# Tuning an antibody against an FmdB zinc ribbon protein

The target is the Regulatory protein FmdB Zinc ribbon domain-containing protein from an Acidobacteriota bacterium.

Target sequence: MKNNFAFTHWGCFDCRKSFAKDASDEPRKCPECANLMIDMGAYFEPPRRLNKKRWAVMKVLADYDYRFNTKDSKVYIQNRILQAKNPRVADVIERIELERQRKQDS

Starting antibody Fv: VH: DVQLQESGPSLVKPSQTLSLTCSVTGDSVTSNKWSWIRKFPGNRLEYMGYVNREGDAQYNPSLKSRISITRDTSKNQYYLDLNSVTTEDTATYYCANYLLVYWGQGTLVTVSA VL: DIVLTQSPATLSVTPGNSVSLSCRASQSVDLYLHWYQQKSHESPRLLIKYATIRESGIPSRFSGSGSGTDFTLSINSVETEDFGMYFCQQSLFSPFTFGGGTKLEIK

Computed backbone of the complex, before any changes:
């Protein structure tokens, strides 16, 4: 059997960095700024550090407790939330709120 | 319909610890991130810090380890402790969720000898 | 810390007229700028989140605009219940910070 612990990606939105850790670990503070990090999920692909706009969009997802816990969640976000190359924060929030309404209705 | 209510003393002497409680109803204290904010005389608001779902806290650096935010899941409450207070800590203290949508009513704490 | 500068400090208006309140950030906060109303003896009330999105239950006469460093709250046809303090708040960088406020008062 291949040695595959599930890793998850912890994001620091103040530093625009992420850190992959074993899922059993809890690396809760950013080693650069000491602020709390957010577990974004195993399928989180952090933007390039200098892409401030994309990091801002990802922070909206974190604010609304969205996590990239499945491969489908990455595809879903791109297909449902981030259809434009550079989506606006307001558009992302609207789509997240619509998604939450559908789950309540189902 | 989350509701938050602050409680605690209205008068604290300098050098003592200011301790406040926020009682949460309509949600579990472990299901959200919860904040403390204060408003000084003269209408200046300061974000003090929060506790996350895992029980870890992050604080405004301006408070320099004088602050502690903790919770009690069995009572569905979270707490503010601010030690070594001075008259400059006189303010109205609010509890709120992390996104600052739900606020308590606020409680005025005066620090005076 | 991100400094949010609100202007004017006080804005006098006759009910029925429209106003705009300014908030400037010391560096870009993207759209992570929120507007609150606070009346005497009340808690802050979220009006606008993420610069432009009206919170549920907020009247349509309130609107927000701007991005980056320059933000505006507009109130079309001010009503008597609108008088009070208005604060902007940023949530992109820790710690969250608030503007100094604009007092909206009857002329």
């Amino acid at each position: 059997m291949k040695n595959n612990f599930a890793f998850t990606h912890w994001g620091c939105f103040d530093c625009r960095k992420s850190f992959a850790k074993d899922a059993s670990d809890e690396p809760r503070k950013c080693p650069e700024c000491a602020n709390l990090m957010i577990d974004m999920g195993a399928y989180f692909e952090p933007p390039r550090r200098l892409n401030k706009k994309r990091w801002a969009v990802m922070k909206v997802l974190a604010d609304y407790d969205y996590r990239f816990n499945t491969k489908d969640s990455k595809v879903y976000i791109q297909n449902r939330i981030l259809q434009a190359k550079n989506p606006r924060v307001a558009d992302v929030i609207e789509r997240i709120e619509l998604e939450r309404q559908r789950k309540q209705d189902s | 319909d989350v509701q938050l209510q602050e409680s605690g003393p209205s008068l604290v002497k300098p050098s003592q610890t200011l301790s406040l409680t926020c009682s949460v109803t309509g949600d579990s204290v472990t299901s959200n991130k919860w904040s403390w904010i204060r408003k000084f005389p003269g209408n200046r608001l300061e974000y003090m810090g929060y506790v996350n779902r895992e029980g870890d806290a992050q604080y405004n650096p301006s408070l320099k380890s004088r602050i502690s935010i903790t919770r009690d899941t069995s009572k569905n409450q979270y707490y503010l402790d601010l030690n070594s207070v001075t008259t400059e800590d006189t303010a109205t203290y609010y509890c709120a969720n992390y996104l600052l949508v739900y606020w308590g009513q606020g409680t005025l704490v005066t620090v005076s000898a | 810390d991100i400094v949010l500068t609100q202007s004017p400090a006080t804005l006098s208006v006759t009910p029925g007229n429209s106003v705009s309140l300014s908030c400037r950030a010391s560096q870009s906060v993207d759209l992570y700028l929120h507007w609150y109303q606070q009346k005497s003896h009340e808690s802050p009330r979220l009006l606008i989140k993420y610069a432009t999105i009206r919170e549920s239950g907020i009247p349509s006469r309130f609107s927000g605009s701007g991005s980056g460093t320059d933000f505006t709250l507009s109130i079309n046809s001010v009503e008597t219940e609108d008088f009070g303090m208005y604060f902007c708040q940023q949530s992109l960088f820790s710690p969250f910070t608030f503007g100094g406020g604009t007092k909206l008062e009857i002329k």

The site combines a helical face (including A56, K59, V60, D63, Y64, V89, I93 and E97) with loop residues such as D14, N35, L36 and D65. It offers both hydrophobic surface and charged partners. Numbering runs sequentially along each chain, rather than by an antibody scheme. All structures and binding effects here are computed, not measured.

## Round 1

In silico, light-chain Y50F + T52N should not alter affinity. F50 loses the hydrogen bond to target D63 and the contact with V89, but still rests against Y64 and I93, suggesting that the ring matters more than its hydroxyl. N52 makes no lasting contact. The starting design remains the current lead.

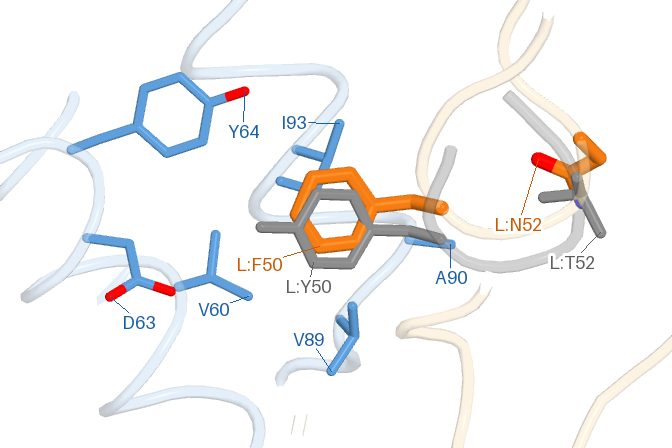
Light-chain Y50F + T52N near target D63, Y64 and I93, with old side chains gray, new ones orange and target residues blue. Here and below, any dashes link polar atoms that lie close in one sampled model; only those that persist from model to model count as bonds in the text.

## Round 2

Heavy-chain K33R + light-chain L31E is predicted to bind better and becomes the current lead. Where K33 only grazed target I38, R33 forms a salt bridge with D65 and hydrogen bonds to the backbone of A62 and D63. Arginine's broad, positive tip suits this acidic patch. E31 keeps leucine's contact with target V89. Either change could be responsible.

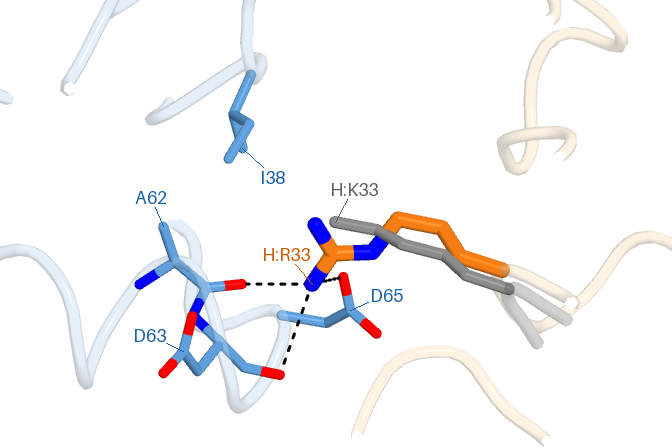
Heavy-chain K33R with target A62, D63 and D65.

## Round 3

Predicted binding under heavy-chain D56W + Y98E is severely impaired, so both changes are dropped. W56 spreads across target W10, D25, E26 and P27, but gives up aspartate's salt bridge with R28. E98 brings a negative charge near target D63, and heavy-chain R33 loses its bridge to D65. The added surface apparently cannot offset the disturbed charge pairing.

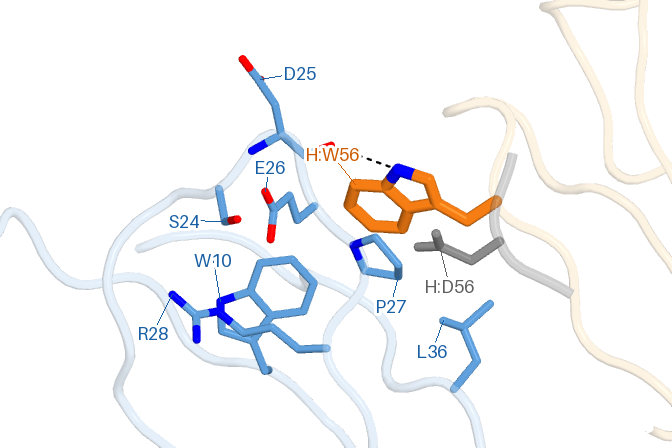
Heavy-chain D56W with target W10, D25, P27, R28 and L36.

## Round 4

In silico, heavy-chain R33Q + light-chain K49H should lower affinity. Neutral Q33 holds none of arginine's bonds to target A62, D63 and D65. H49 loses the hydrogen bond that lysine makes to target Y64 in the current lead. Both changes remove a long, positive side chain near acidic residues, a plausible cost, and neither is kept.

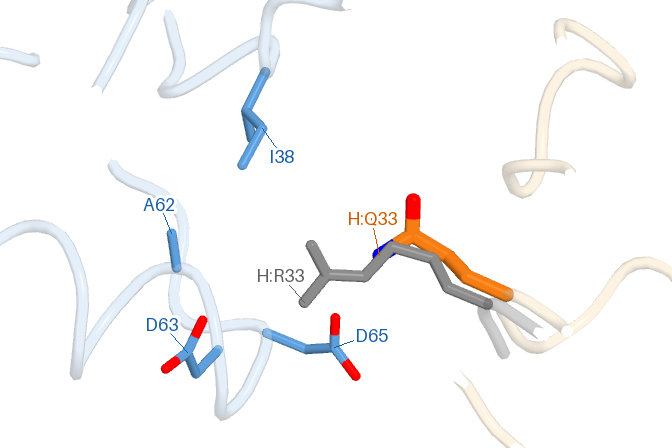
Heavy-chain R33Q with target A62, D63 and D65.

## Round 5

Heavy-chain N52T + light-chain D30L + K49M is judged a weaker binder in the model and is set aside. T52 draws back from target L36, L30 only brushes A56, and M49 cannot hydrogen-bond to Y64. Each loosens a contact, so the blame may be shared.

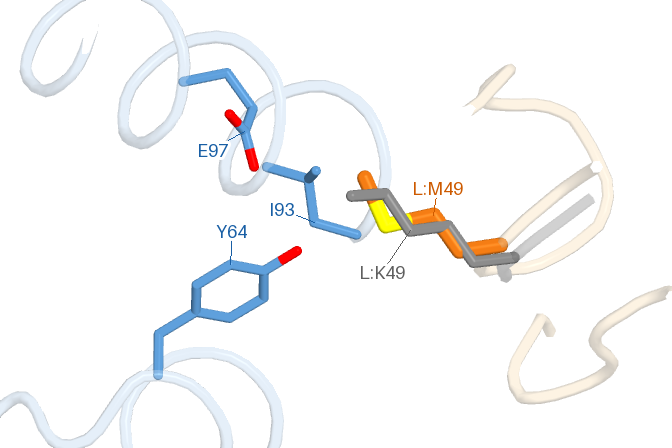
Light-chain K49M with target Y64, I93 and E97.

## Round 6

Predicted binding under light-chain Y32I + F96Y is improved, making this the current lead. The smaller I32 gives up tyrosine's hydrogen bonds to the target backbone but stays against A56 and K59. Y96 adds a hydroxyl that bonds to target K59, where phenylalanine had no stable contact. Light-chain D30 and E31 also gain salt bridges to target K53 and R88, so the pair may let the loop sit more favorably.

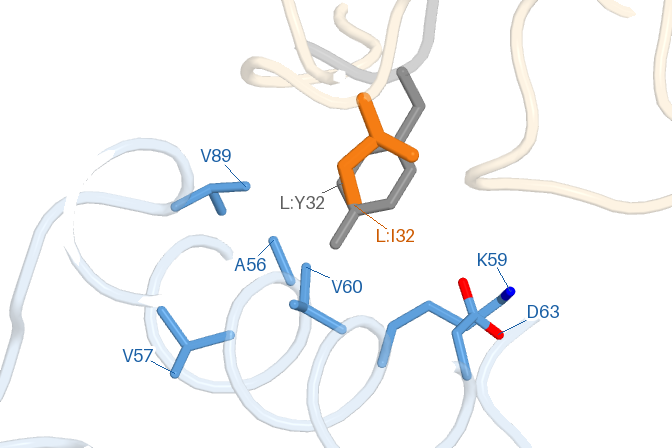
Light-chain Y32I with target A56, K59, V60 and V89.

## Round 7

In silico, heavy-chain Y50W + light-chain S94L should leave affinity much the same, and the current lead stays. Heavy-chain position 50 has little contact with either ring. L94 trades serine's side-chain hydrogen bond to target D14 for packing against D14 and N35, while its backbone bond to D14 survives.

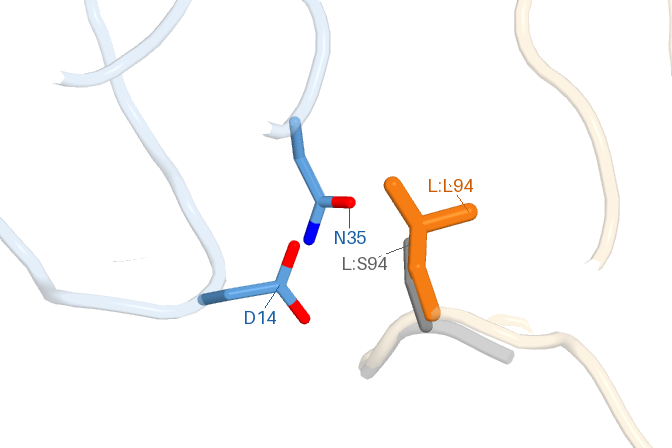
Light-chain S94L with target D14 and N35.

## Round 8

Heavy-chain R33Q + light-chain I32T + Y50R is predicted to bind worse and is discarded. Q33 again loses target D63 and D65, and T32 slips away from A56 and K59. R50 still reaches target V60 and V89 but leaves Y64 and I93. A flexible, charged side chain probably covers this hydrophobic patch less well than a ring.

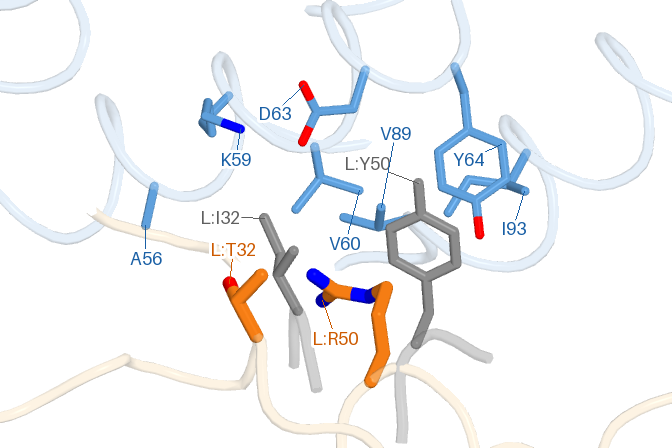
Light-chain Y50R + I32T with target A56, K59, Y64 and I93.

## Round 9

Predicted binding under heavy-chain Y50L + A57L + light-chain Y50R is sharply impaired, and the changes are rejected. The model cannot place the antibody reliably, so there are no new contacts to read. Both heavy-chain positions previously only skimmed target L36. Losing the well-packed light-chain ring is a likely contributor, though these changes are not separated.

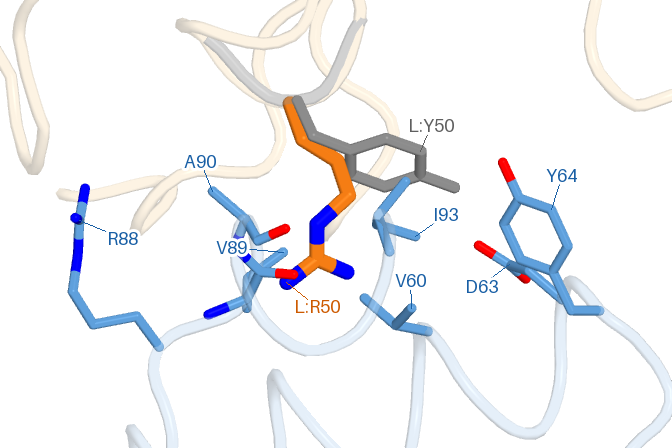
Light-chain Y50R, overlaid on the earlier design's pose, with target V60, Y64, V89 and I93.

## Round 10

In silico, light-chain E31D + T52K should not shift affinity, so the current lead stands. The shorter D31 loses the salt bridge to target R88 but keeps contact with V89 and a hydrogen bond to the A90 backbone. K52 finds no steady partner. The bridge to R88 therefore looks dispensable.

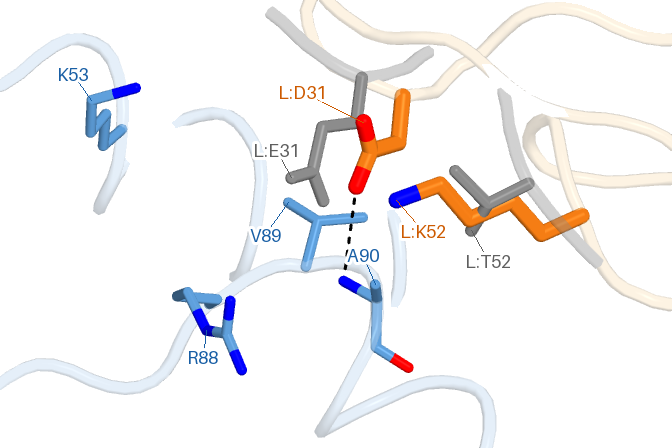
Light-chain E31D + T52K with target R88, V89 and A90.

## Round 11

Light-chain D30P + E31T + I32F is judged worse in predicted binding and is not carried forward. P30 loses target K53 and A56, while T31 loses the bonds to R88, V89 and A90. F32 adds contact with target V60, but light-chain Y96 no longer bonds to K59. Removing both acids from this loop may cost more than the ring returns.

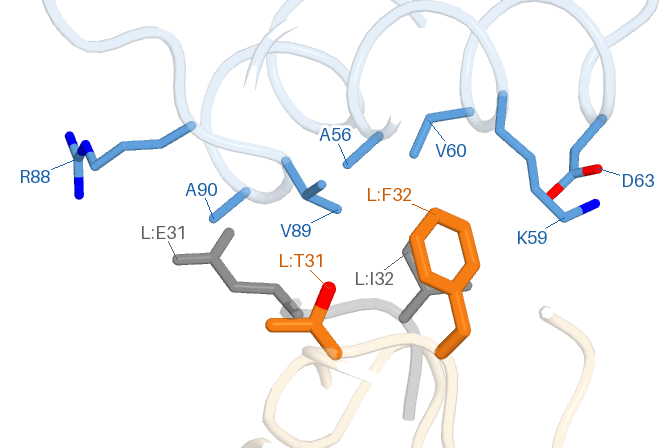
Light-chain I32F + E31T with target A56, K59, V60, R88 and V89.

## Round 12

Predicted binding under heavy-chain L99H + light-chain T52V + S94R is improved, and all three enter the current lead. R94 keeps the backbone bond to target D14, forms a salt bridge with it, lies against N35 and hydrogen-bonds to the L36 backbone. Its length and charge suit these loops. H99 retains leucine's packing against target D63 and Y64 and adds a bond to the D63 backbone. V52, like threonine, hardly reaches target A90.

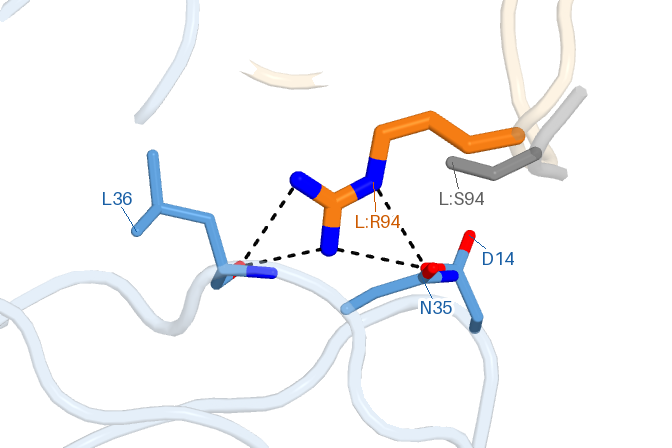
Light-chain S94R with target D14, N35 and L36.

## Round 13

In silico, light-chain K49D + Y50R should lower affinity greatly, and both are dropped. No trustworthy complex emerges. In the current lead, K49 pairs with target E97 and Y50 covers Y64, V89 and I93. Aspartate would put like charges together just as the neighboring ring is lost.

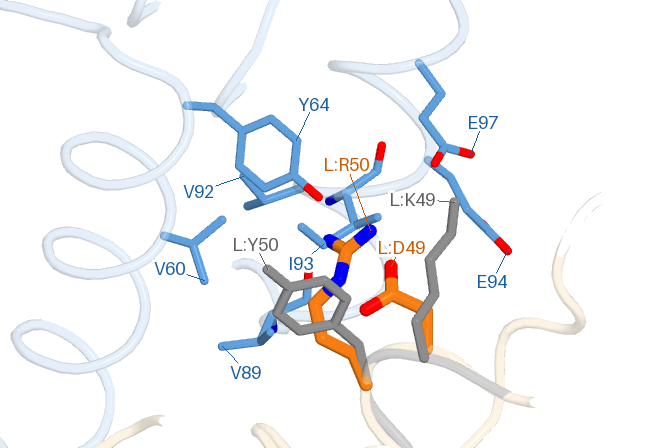
Light-chain Y50R + K49D, overlaid on the earlier design's pose, with target Y64, V89, I93 and E97.

## Round 14

Heavy-chain R33K + H99L, which restores both starting residues, is judged equivalent in predicted binding, so the current lead is unchanged. K33 now makes the bonds to target D63 and D65 itself, while L99 keeps only Y64. Either positive residue seems to serve at position 33. This points to light-chain L31E and S94R as the likelier sources of the gains in rounds 2 and 12, without proving it.

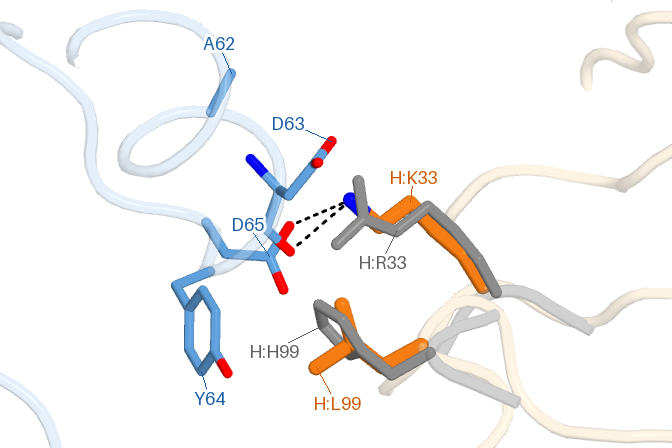
Heavy-chain R33K + H99L with target D63, Y64 and D65.

## Round 15

Predicted binding under light-chain Y50D + I53Y + F93N is heavily impaired, and the variant is abandoned. Its placement is too uncertain to interpret. The original residues covered target Y64, V89 and I93 (Y50), A90, I93 and E94 (I53), and D14 (F93). A charge on the hydrophobic patch is one likely problem, and added bulk beside it may be another.

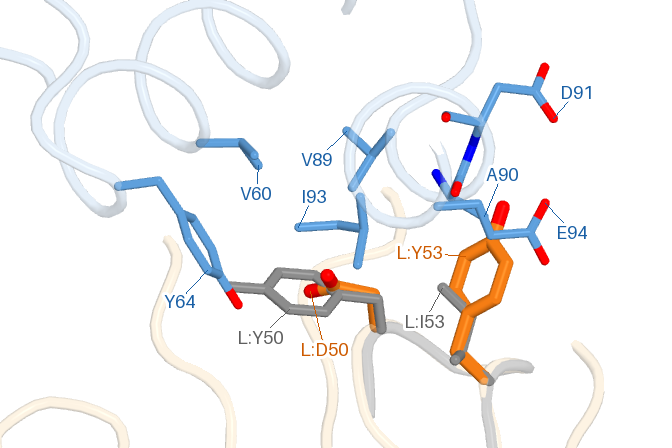
Light-chain Y50D + I53Y, overlaid on the earlier design's pose, with target Y64, V89, A90, I93 and E94.

## Round 16

In silico, light-chain Y50F + I53M should make little difference to affinity and is not adopted. F50 keeps target Y64, V89 and I93, and M53 keeps A90, I93 and E94. As in round 1, a similar hydrophobic shape appears to be enough.

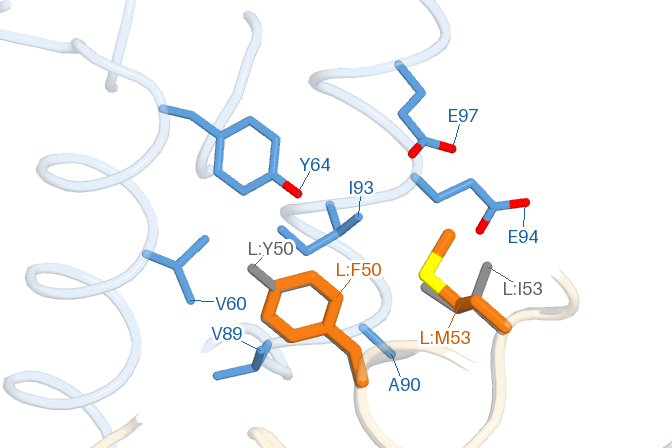
Light-chain Y50F + I53M with target Y64, V89, A90, I93 and E94.

## Round 17

Heavy-chain D56T + Y98D is predicted to bind about as well as the current lead, which is retained. T56 preserves contact with target P27 and L36. D98 loses tyrosine's hydrogen bond to target D63 at no clear cost. Since an acid is tolerated here, the drop in round 3 may owe more to the bulky W56 or the longer E98.

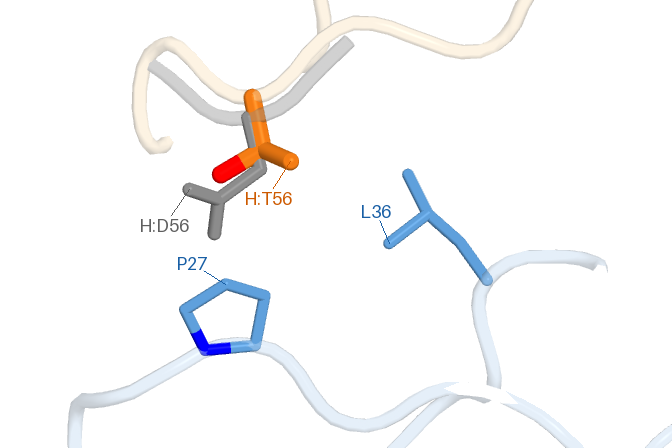
Heavy-chain D56T with target P27 and L36.

## What this target wants

The best design comes from round 12, with a confidently modelled interface and far better predicted binding than the start. It carries heavy-chain K33R + L99H and light-chain L31E + Y32I + T52V + S94R + F96Y.

Final sequence: VH: DVQLQESGPSLVKPSQTLSLTCSVTGDSVTSNRWSWIRKFPGNRLEYMGYVNREGDAQYNPSLKSRISITRDTSKNQYYLDLNSVTTEDTATYYCANYHLVYWGQGTLVTVSA VL: DIVLTQSPATLSVTPGNSVSLSCRASQSVDEILHWYQQKSHESPRLLIKYAVIRESGIPSRFSGSGSGTDFTLSINSVETEDFGMYFCQQSLFRPYTFGGGTKLEIK

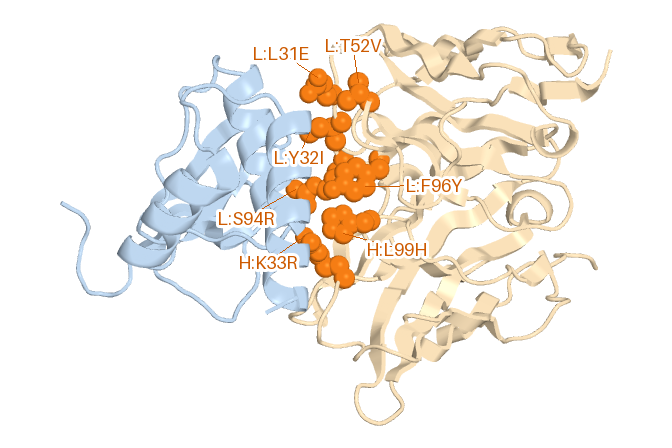
The final complex, with the target pale blue, the antibody pale orange and side chains that differ from the start as orange spheres.

The predictions favor a hydrophobic center: an aromatic ring at light-chain 50 against target Y64, V89 and I93, with isoleucine or methionine at light-chain 53. Around it, they favor positive side chains facing the target's acids: arginine or lysine at heavy-chain 33 for D65, lysine at light-chain 49 for E97, and arginine at light-chain 94 for D14. They also favor an acid at light-chain 31, and light-chain I32 together with Y96 around target K59. Light-chain 52 and heavy-chain 99 appear tolerant.

Most changes were tested in combination, so individual effects remain inferences. With that caution, the predictions argue against a charge at light-chain 50, removing the positive charge at heavy-chain 33 or light-chain 49, stripping both acids from light-chain 30 and 31, and pairing a bulky heavy-chain 56 with glutamate at heavy-chain 98.